# Fitting a helical minibinder to the β-sheet of Cas2

How does a helix grip an exposed β-sheet? On Cas2, a CRISPR-associated endoribonuclease from Alphaproteobacteria, our site mixes aromatic and aliphatic side chains with charged and polar groups. A binder has to cover the greasy parts without crowding them, and compensate any polar group that it takes away from water.

Here is the target: MWVWALFDLPVLTKIERKNASQFRNDLLDLGFQMVQFSVYLRHAYSKEKADAIAAKVGACVPESGHVQVLFFTDRQYQLTQSYHGKATSGPTREKPDQLTLF

And here is our starting minibinder, 71 residues long: SPADKKIVAALLEAIEVAGRVGEDKEPFRAGLRRTIAELERLLASGEANEQVKQQARGVRSWLRRLLKRHQ

Folding the sequences together gives this model.
């Protein structure tokens, strides 16, 4: 199951930019990888794990920030690649396996 | 289902459109509005799974926040 974090954070003040940077680091620490600006992605091997990850993301959101969390099954993720072409063939968008363990 | 597949495709398109935030503001904002309108149309048709529709509402809200922030 793929977990997507889509966020909108204030970045106008110095403190807001610091908080946004900390949030991105929190996502990296939770095993997310950056897909693009404001969009991070992680695989989870169960719905229960995905729900736990989403709760931790929610706990990290800065004041005045907003995060939407999406869940796609592995099948739904493969179908979306068919509709939008080869947007996600890189190893960073595949689920963790022996190839991504180093 | 075909309806679920259309919404999931629109959610990925929304993510791709949102990724252009740092470039041309007018095409970026137009892309956000078009994507919001498409999500609204798909939600109005009513056939998709409720969990998929809830995610579409969430992404629509996210796009609306981006649109407001990047006026």
């Amino acid at each position: 199951m793929w977990v997507w974090a889509l966020f909108d954070l204030p970045v106008l003040t110095k403190i807001e930019r610091k908080n946004a940077s900390q949030f991105r680091n929190d996502l990296l620490d939770l095993g997310f990888q950056m897909v693009q600006f404001s969009v991070y992605l992680r695989h989870a091997y169960s719905k229960e794990k995905a729900d736990a990850i989403a709760a931790k993301v929610g706990a990290c959101v800065p004041e005045s920030g907003h995060v939407q969390v999406l869940f796609f099954t592995d099948r739904q993720y493969q179908l979306t690649q068919s509709y939008h072409g080869k947007a996600t063939s890189g190893p960073t968008r595949e689920k963790p396996d022996q190839l991504t363990l180093f | 289902s075909p309806a679920d597949k259309k919404i999931v495709a629109a959610l990925l398109e929304a993510i791709e459109v949102a990724g252009r935030v740092g470039e041309d503001k007018e095409p970026f904002r137009a892309g956000l509005r078009r994507t919001i309108a498409e999500l609204e149309r798909l939600l109005a048709s009513g056939e998709a799974n409720e969990q998929v529709k809830q995610q579409a509402r969430g992404v629509r809200s996210w796009l609306r926040r981006l649109l407001k922030r990047h006026q």

Every structure and every effect on binding here is computed rather than measured, resting on a prediction model's assessment of the interface. Each variant is made from the best design so far, which we call the template, and is compared with it. Mutations are always in the binder.

## 1. G to V at position 58

We begin in helix 3 with G to V at position 58, and predicted affinity is much lower. The glycine only grazes target Q68, whereas valine presses against both Q68 and L70. More contact is not always helpful: the helix probably lies too close to the sheet here for a branched side chain. We keep glycine.

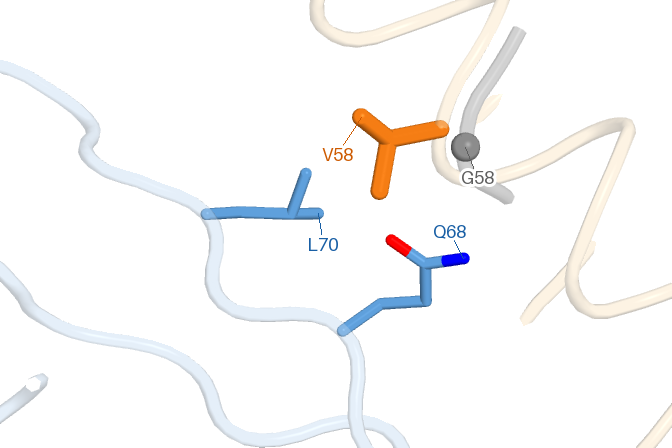
G to V at position 58 beside target Q68 and L70, with the old side chain gray, the new one orange and target residues blue. Each close-up shows one of several predicted models, with close polar atoms joined by dashes; the discussion ignores those that don't recur across predictions.

## 2. I to A at position 15

In helix 1, I to A at position 15 is expected to reduce affinity sharply. Isoleucine rests against target W4, L6 and V39 and makes a backbone hydrogen bond to Q36. Alanine retains only W4 and V39. A methyl group presumably leaves this hydrophobic patch underfilled, and isoleucine stays.

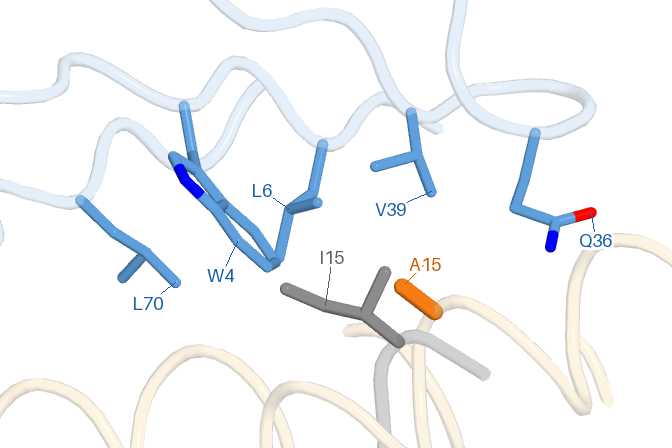
I to A at position 15, with target W4, L6, Q36, V39 and L70.

## 3. Q to L at position 55

With Q to L at position 55, in helix 3, the design is predicted to bind far more weakly. Glutamine touches target L70 and hydrogen-bonds to the backbone of F71. Leucine reaches target L70 and F72, but its side chain cannot make that bond. Hydrophobic contact seems a poor substitute for satisfying the strand's backbone, and the template stands.

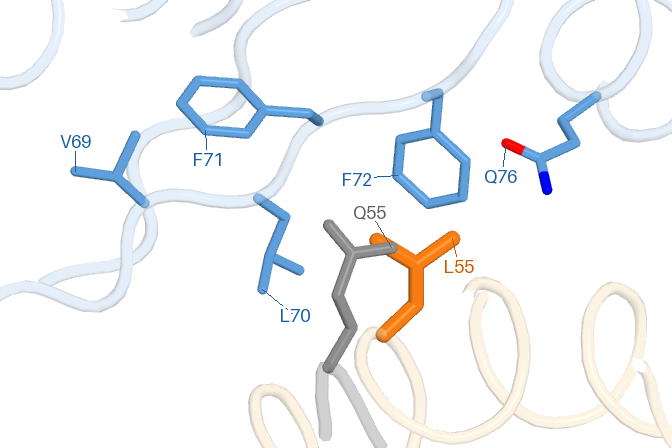
Q to L at position 55, with target L70, F71, F72 and Q76.

## 4. K to R at position 5

K to R at position 5 leaves predicted binding essentially unchanged. This helix 1 lysine lies against target L79, while arginine sits near the like charge of target R75. That looks unfavorable, but perhaps water screens the repulsion. We do not carry the mutation forward.

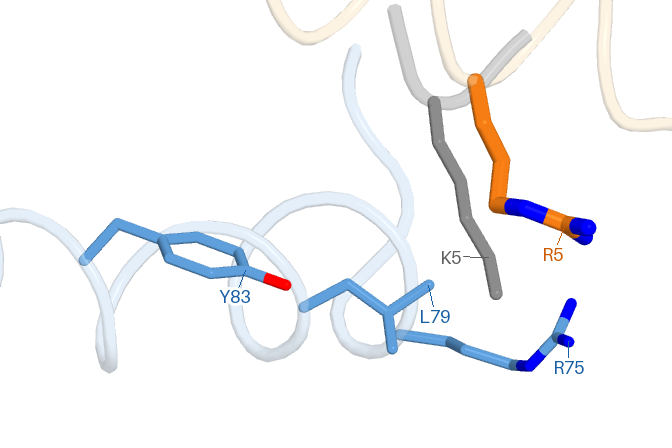
K to R at position 5, with target R75, L79 and Y83.

## 5. R to T at position 65

Next is R to T at position 65, in helix 3, and predicted binding is reduced. Arginine leans on target H66 and hydrogen-bonds to it, while threonine finds no lasting partner. Binder H70 gains a hydrogen bond to target D8, but binder I15 and W62 lose theirs to the target. Threonine is probably too short for this position, and we keep arginine.

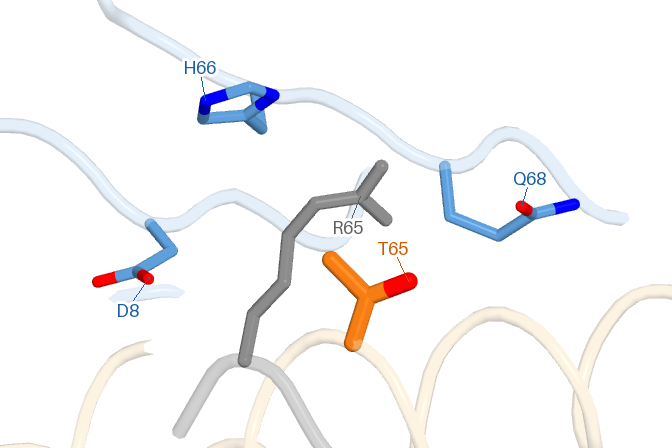
R to T at position 65, with target D8, H66 and Q68.

## 6. W to F at position 62

W to F at position 62, also in helix 3, is expected to enhance affinity. Tryptophan contacts target L6, F7 and V39 and donates a hydrogen bond to the F7 backbone. Phenylalanine gives up that bond and V39, but adds target H66, V67 and Q68, while binder I15 gains target L70 and F72. The smaller ring may let this template settle more snugly on the sheet. This variant becomes the template.

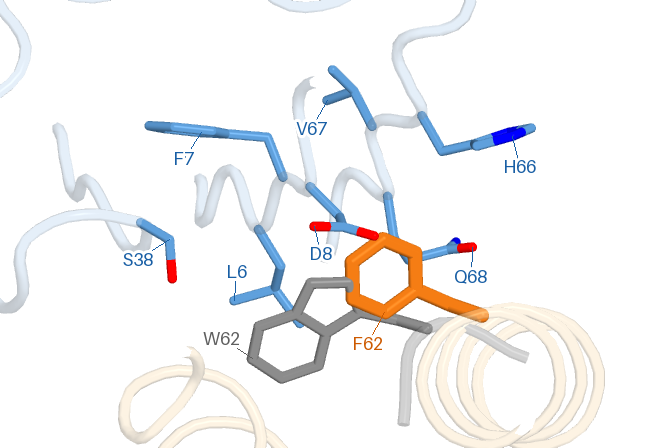
W to F at position 62, with target L6, F7, H66, V67 and Q68.

## 7. L to I at position 66

A turn further along helix 3, L to I at position 66 gives about the same predicted affinity. Both isomers lie against target D8, which suggests that the branch point matters little at this size. Leucine remains.

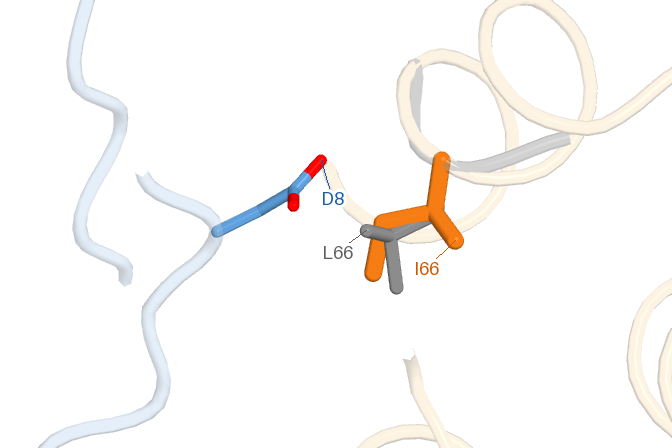
L to I at position 66, beside target D8.

## 8. L to Y at position 66

L to Y at position 66 is predicted to bind much worse. Tyrosine still touches target D8, but binder R69 no longer rests against that aspartate, and binder F62 loses target V67. The bulky ring plausibly disturbs its neighbors in a way that isoleucine does not. Again we keep leucine.

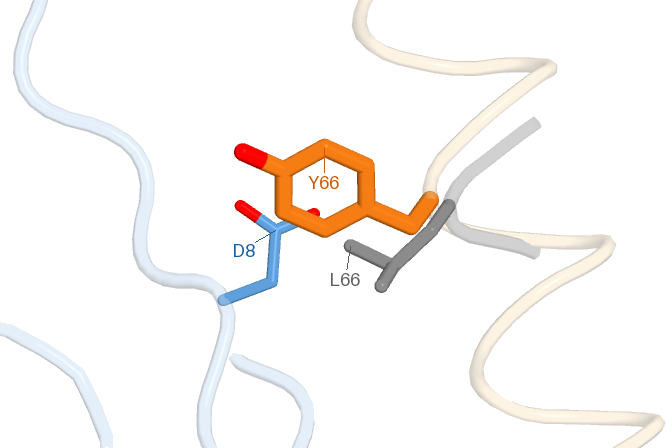
L to Y at position 66, beside target D8.

## 9. Positions 16, 65 and 70

This variant combines E to Q at position 16, R to A at position 65 and H to V at position 70, and predicted affinity is far lower. Position 16, in helix 1, makes no consistent contact either way. In helix 3, position 65 trades target H66 for D8, and position 70 loses its faint touch on D8.

The whole binder moves, and its I15 lets go of target L6 and L70. Losing the arginine is a reasonable suspect, given variant 5, but we cannot separate these mutations. None is kept.

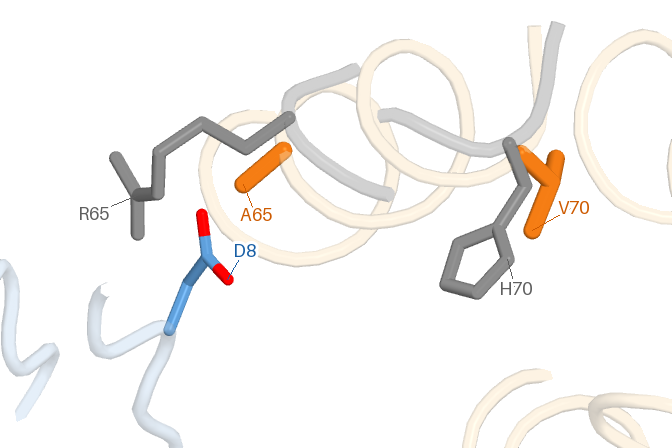
R to A at position 65 and H to V at position 70 near target D8, with the old binder laid onto the new pose.

## 10. I to M at position 7

Back in helix 1, I to M at position 7 improves predicted binding. Neither side chain holds a stable contact with the target. Elsewhere, binder L12 picks up target Y77, and binder F62 picks up D8. The effect may be indirect, since the residue's own contacts do not explain it. M7 joins F62 in the template.

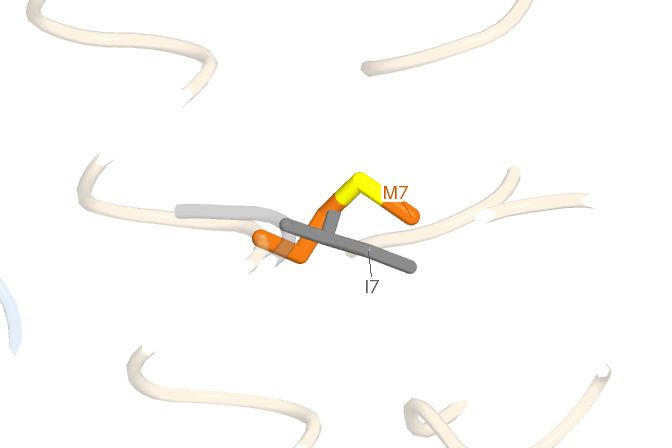
I to M at position 7, with no target residue close enough to be drawn.

## 11. F to W at position 62

Now comes a reversal, F to W at position 62, which is predicted to bind more weakly. Tryptophan recovers target V39 and the hydrogen bond to the F7 backbone, but loses contacts that include H66, V67 and Q68. This agrees with variant 6: in this setting, broad contact appears to be worth more than the bond. Phenylalanine stays.

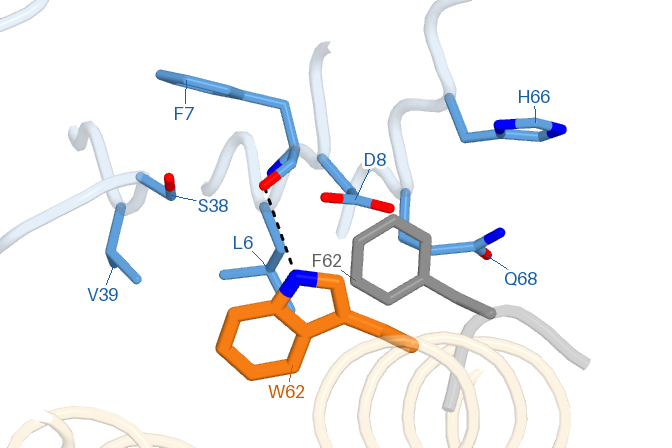
F to W at position 62, with target L6, F7, D8, V39, H66 and Q68.

## 12. Q to L at position 55

On the current template, Q to L at position 55 again greatly reduces predicted binding. Leucine meets target L70 and F72 at the cost of the hydrogen bond to the F71 backbone, and binder V8 and L11 lose contacts too. Seeing this on two templates strengthens the inference that the bond matters. We retain glutamine.

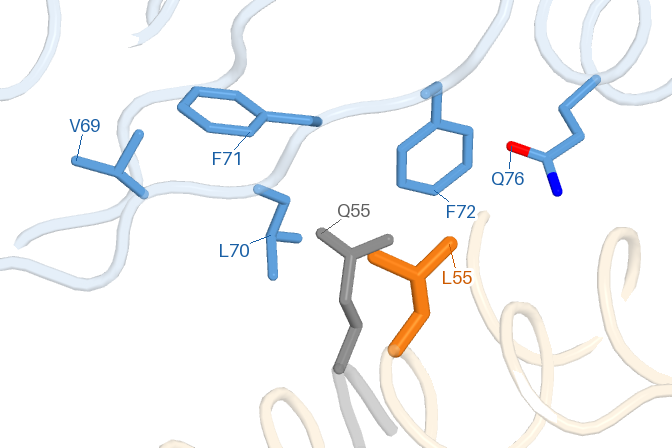
Q to L at position 55, with target V69, L70, F71, F72 and Q76.

## 13. V to P at position 21

For V to P at position 21, in a binder loop, predicted affinity hardly changes. Valine brushes target S38, whereas proline sits against F37. The binder repositions, gaining hydrogen bonds to target Q76 and Y83 while its V8, L11 and L12 lose hydrophobic contacts. These changes may roughly cancel, and the template stays as it is.

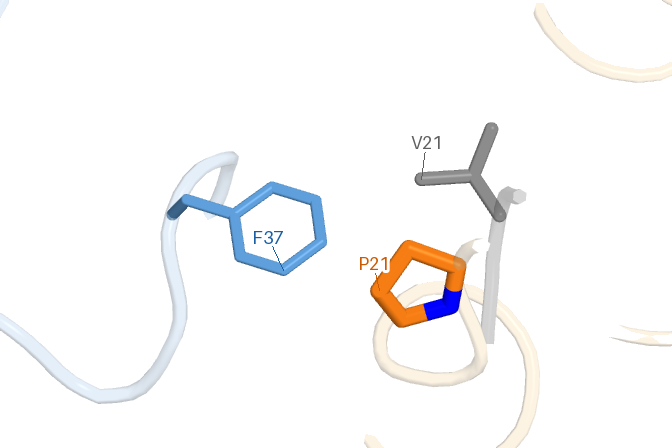
V to P at position 21 near target F37, with the old binder laid onto the new pose.

## 14. Positions 21, 58 and 62

This variant combines V to P at position 21, G to A at position 58 and F to W at position 62, and it is predicted to bind more tightly. Proline has no regular target partner here. Alanine lightly touches target Q68 and L70, where glycine grazed only Q68. Tryptophan contacts target L6, F7, V39 and Q68 and bonds to the F7 backbone.

The binder also sits differently. Its D4 hydrogen-bonds to target Q76 and its V8 reaches L79 and Y83, though its L12 and I15 give up some contacts.

Recall that proline alone is neutral and tryptophan alone unfavorable, while alanine has no separate test. The new placement may suit the larger ring, but no single mutation can take the credit. All three enter the template.

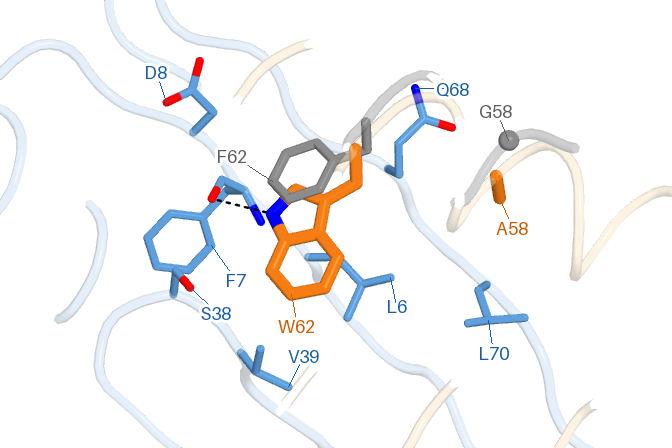
F to W at position 62 and G to A at position 58, with target L6, F7, V39, Q68 and L70.

## 15. Q to E at position 51

Q to E at position 51, in helix 3, is predicted to bind about equally well. Both residues merely skim target T73, so the added charge apparently has little to act on. Glutamine remains.

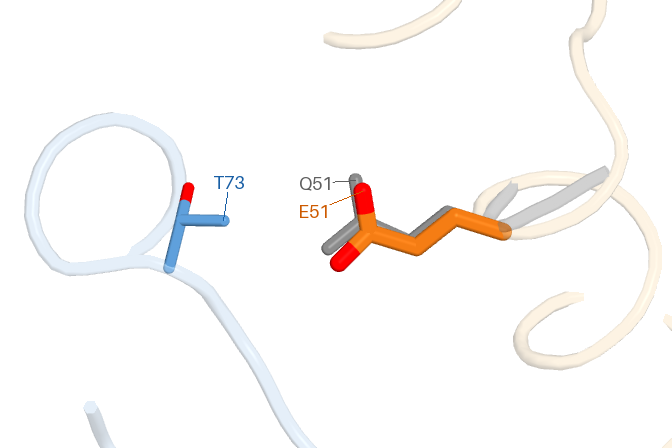
Q to E at position 51, beside target T73.

## 16. I to M at position 15

With I to M at position 15, predicted binding is effectively unchanged. Methionine preserves the contacts with target W4 and V39 and the backbone hydrogen bond to Q36. It also lies against Q36, while binder L11 loses target L6. Unlike alanine, it seems large enough to fill the patch. The template keeps isoleucine.

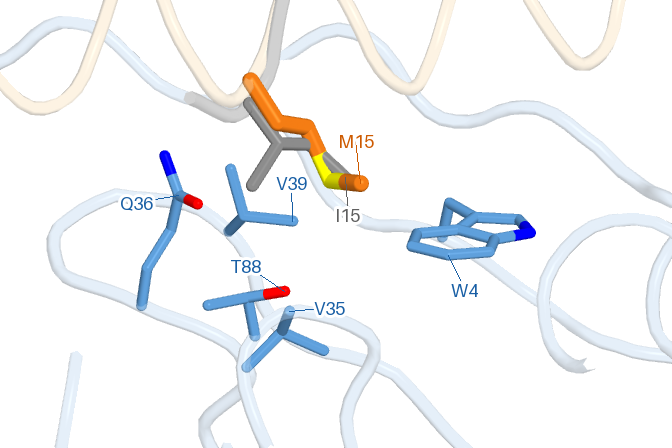
I to M at position 15, with target W4, V35, Q36 and V39.

## The final design

The best design overall is variant 14, predicted to bind far better than the start, with a confidently modelled interface. It carries I to M at position 7, V to P at position 21 and G to A at position 58. Position 62 is back to its original tryptophan.

Its sequence is: SPADKKMVAALLEAIEVAGRPGEDKEPFRAGLRRTIAELERLLASGEANEQVKQQARAVRSWLRRLLKRHQ

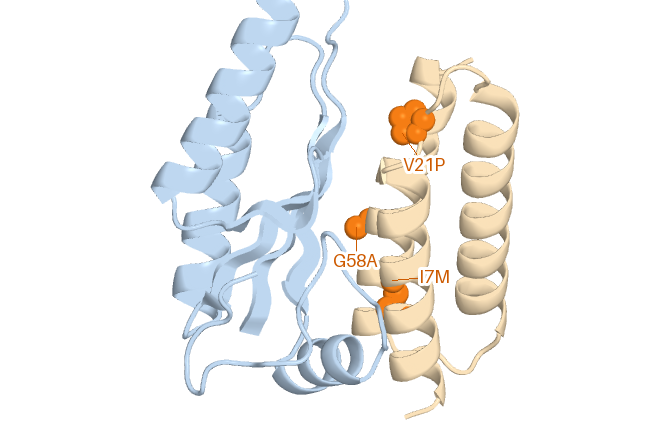
The final complex, with the target pale blue, the binder pale orange and side chains that differ from the start as orange spheres.

## What this target wants from a binder

On helix 1, the predictions favor a continuous hydrophobic face. Binder M7, V8, L11, L12 and I15 together cover target W4, L6, V39, L70, F72, L79, T80 and Y83. Position 15 does best with the bulk of isoleucine or methionine.

On helix 3, they favor glutamine at position 55, bonded to the target F71 backbone, and an aromatic ring at position 62, over target L6 and F7. Phenylalanine wins the direct comparisons there, yet tryptophan belongs to the best combination, so judge that ring in context. Long, basic side chains complete the modelled interface, with binder R65 reaching target H66 and binder R69, never itself mutated, forming a salt bridge with target D8.

The predictions argue against shrinking positions 15 or 65, removing the polar amide at 55, or adding the bulk of valine at 58 or tyrosine at 66. They favor filling the hydrophobic patch, satisfying the target's backbone at F71, and staying small where the helix runs close to the sheet.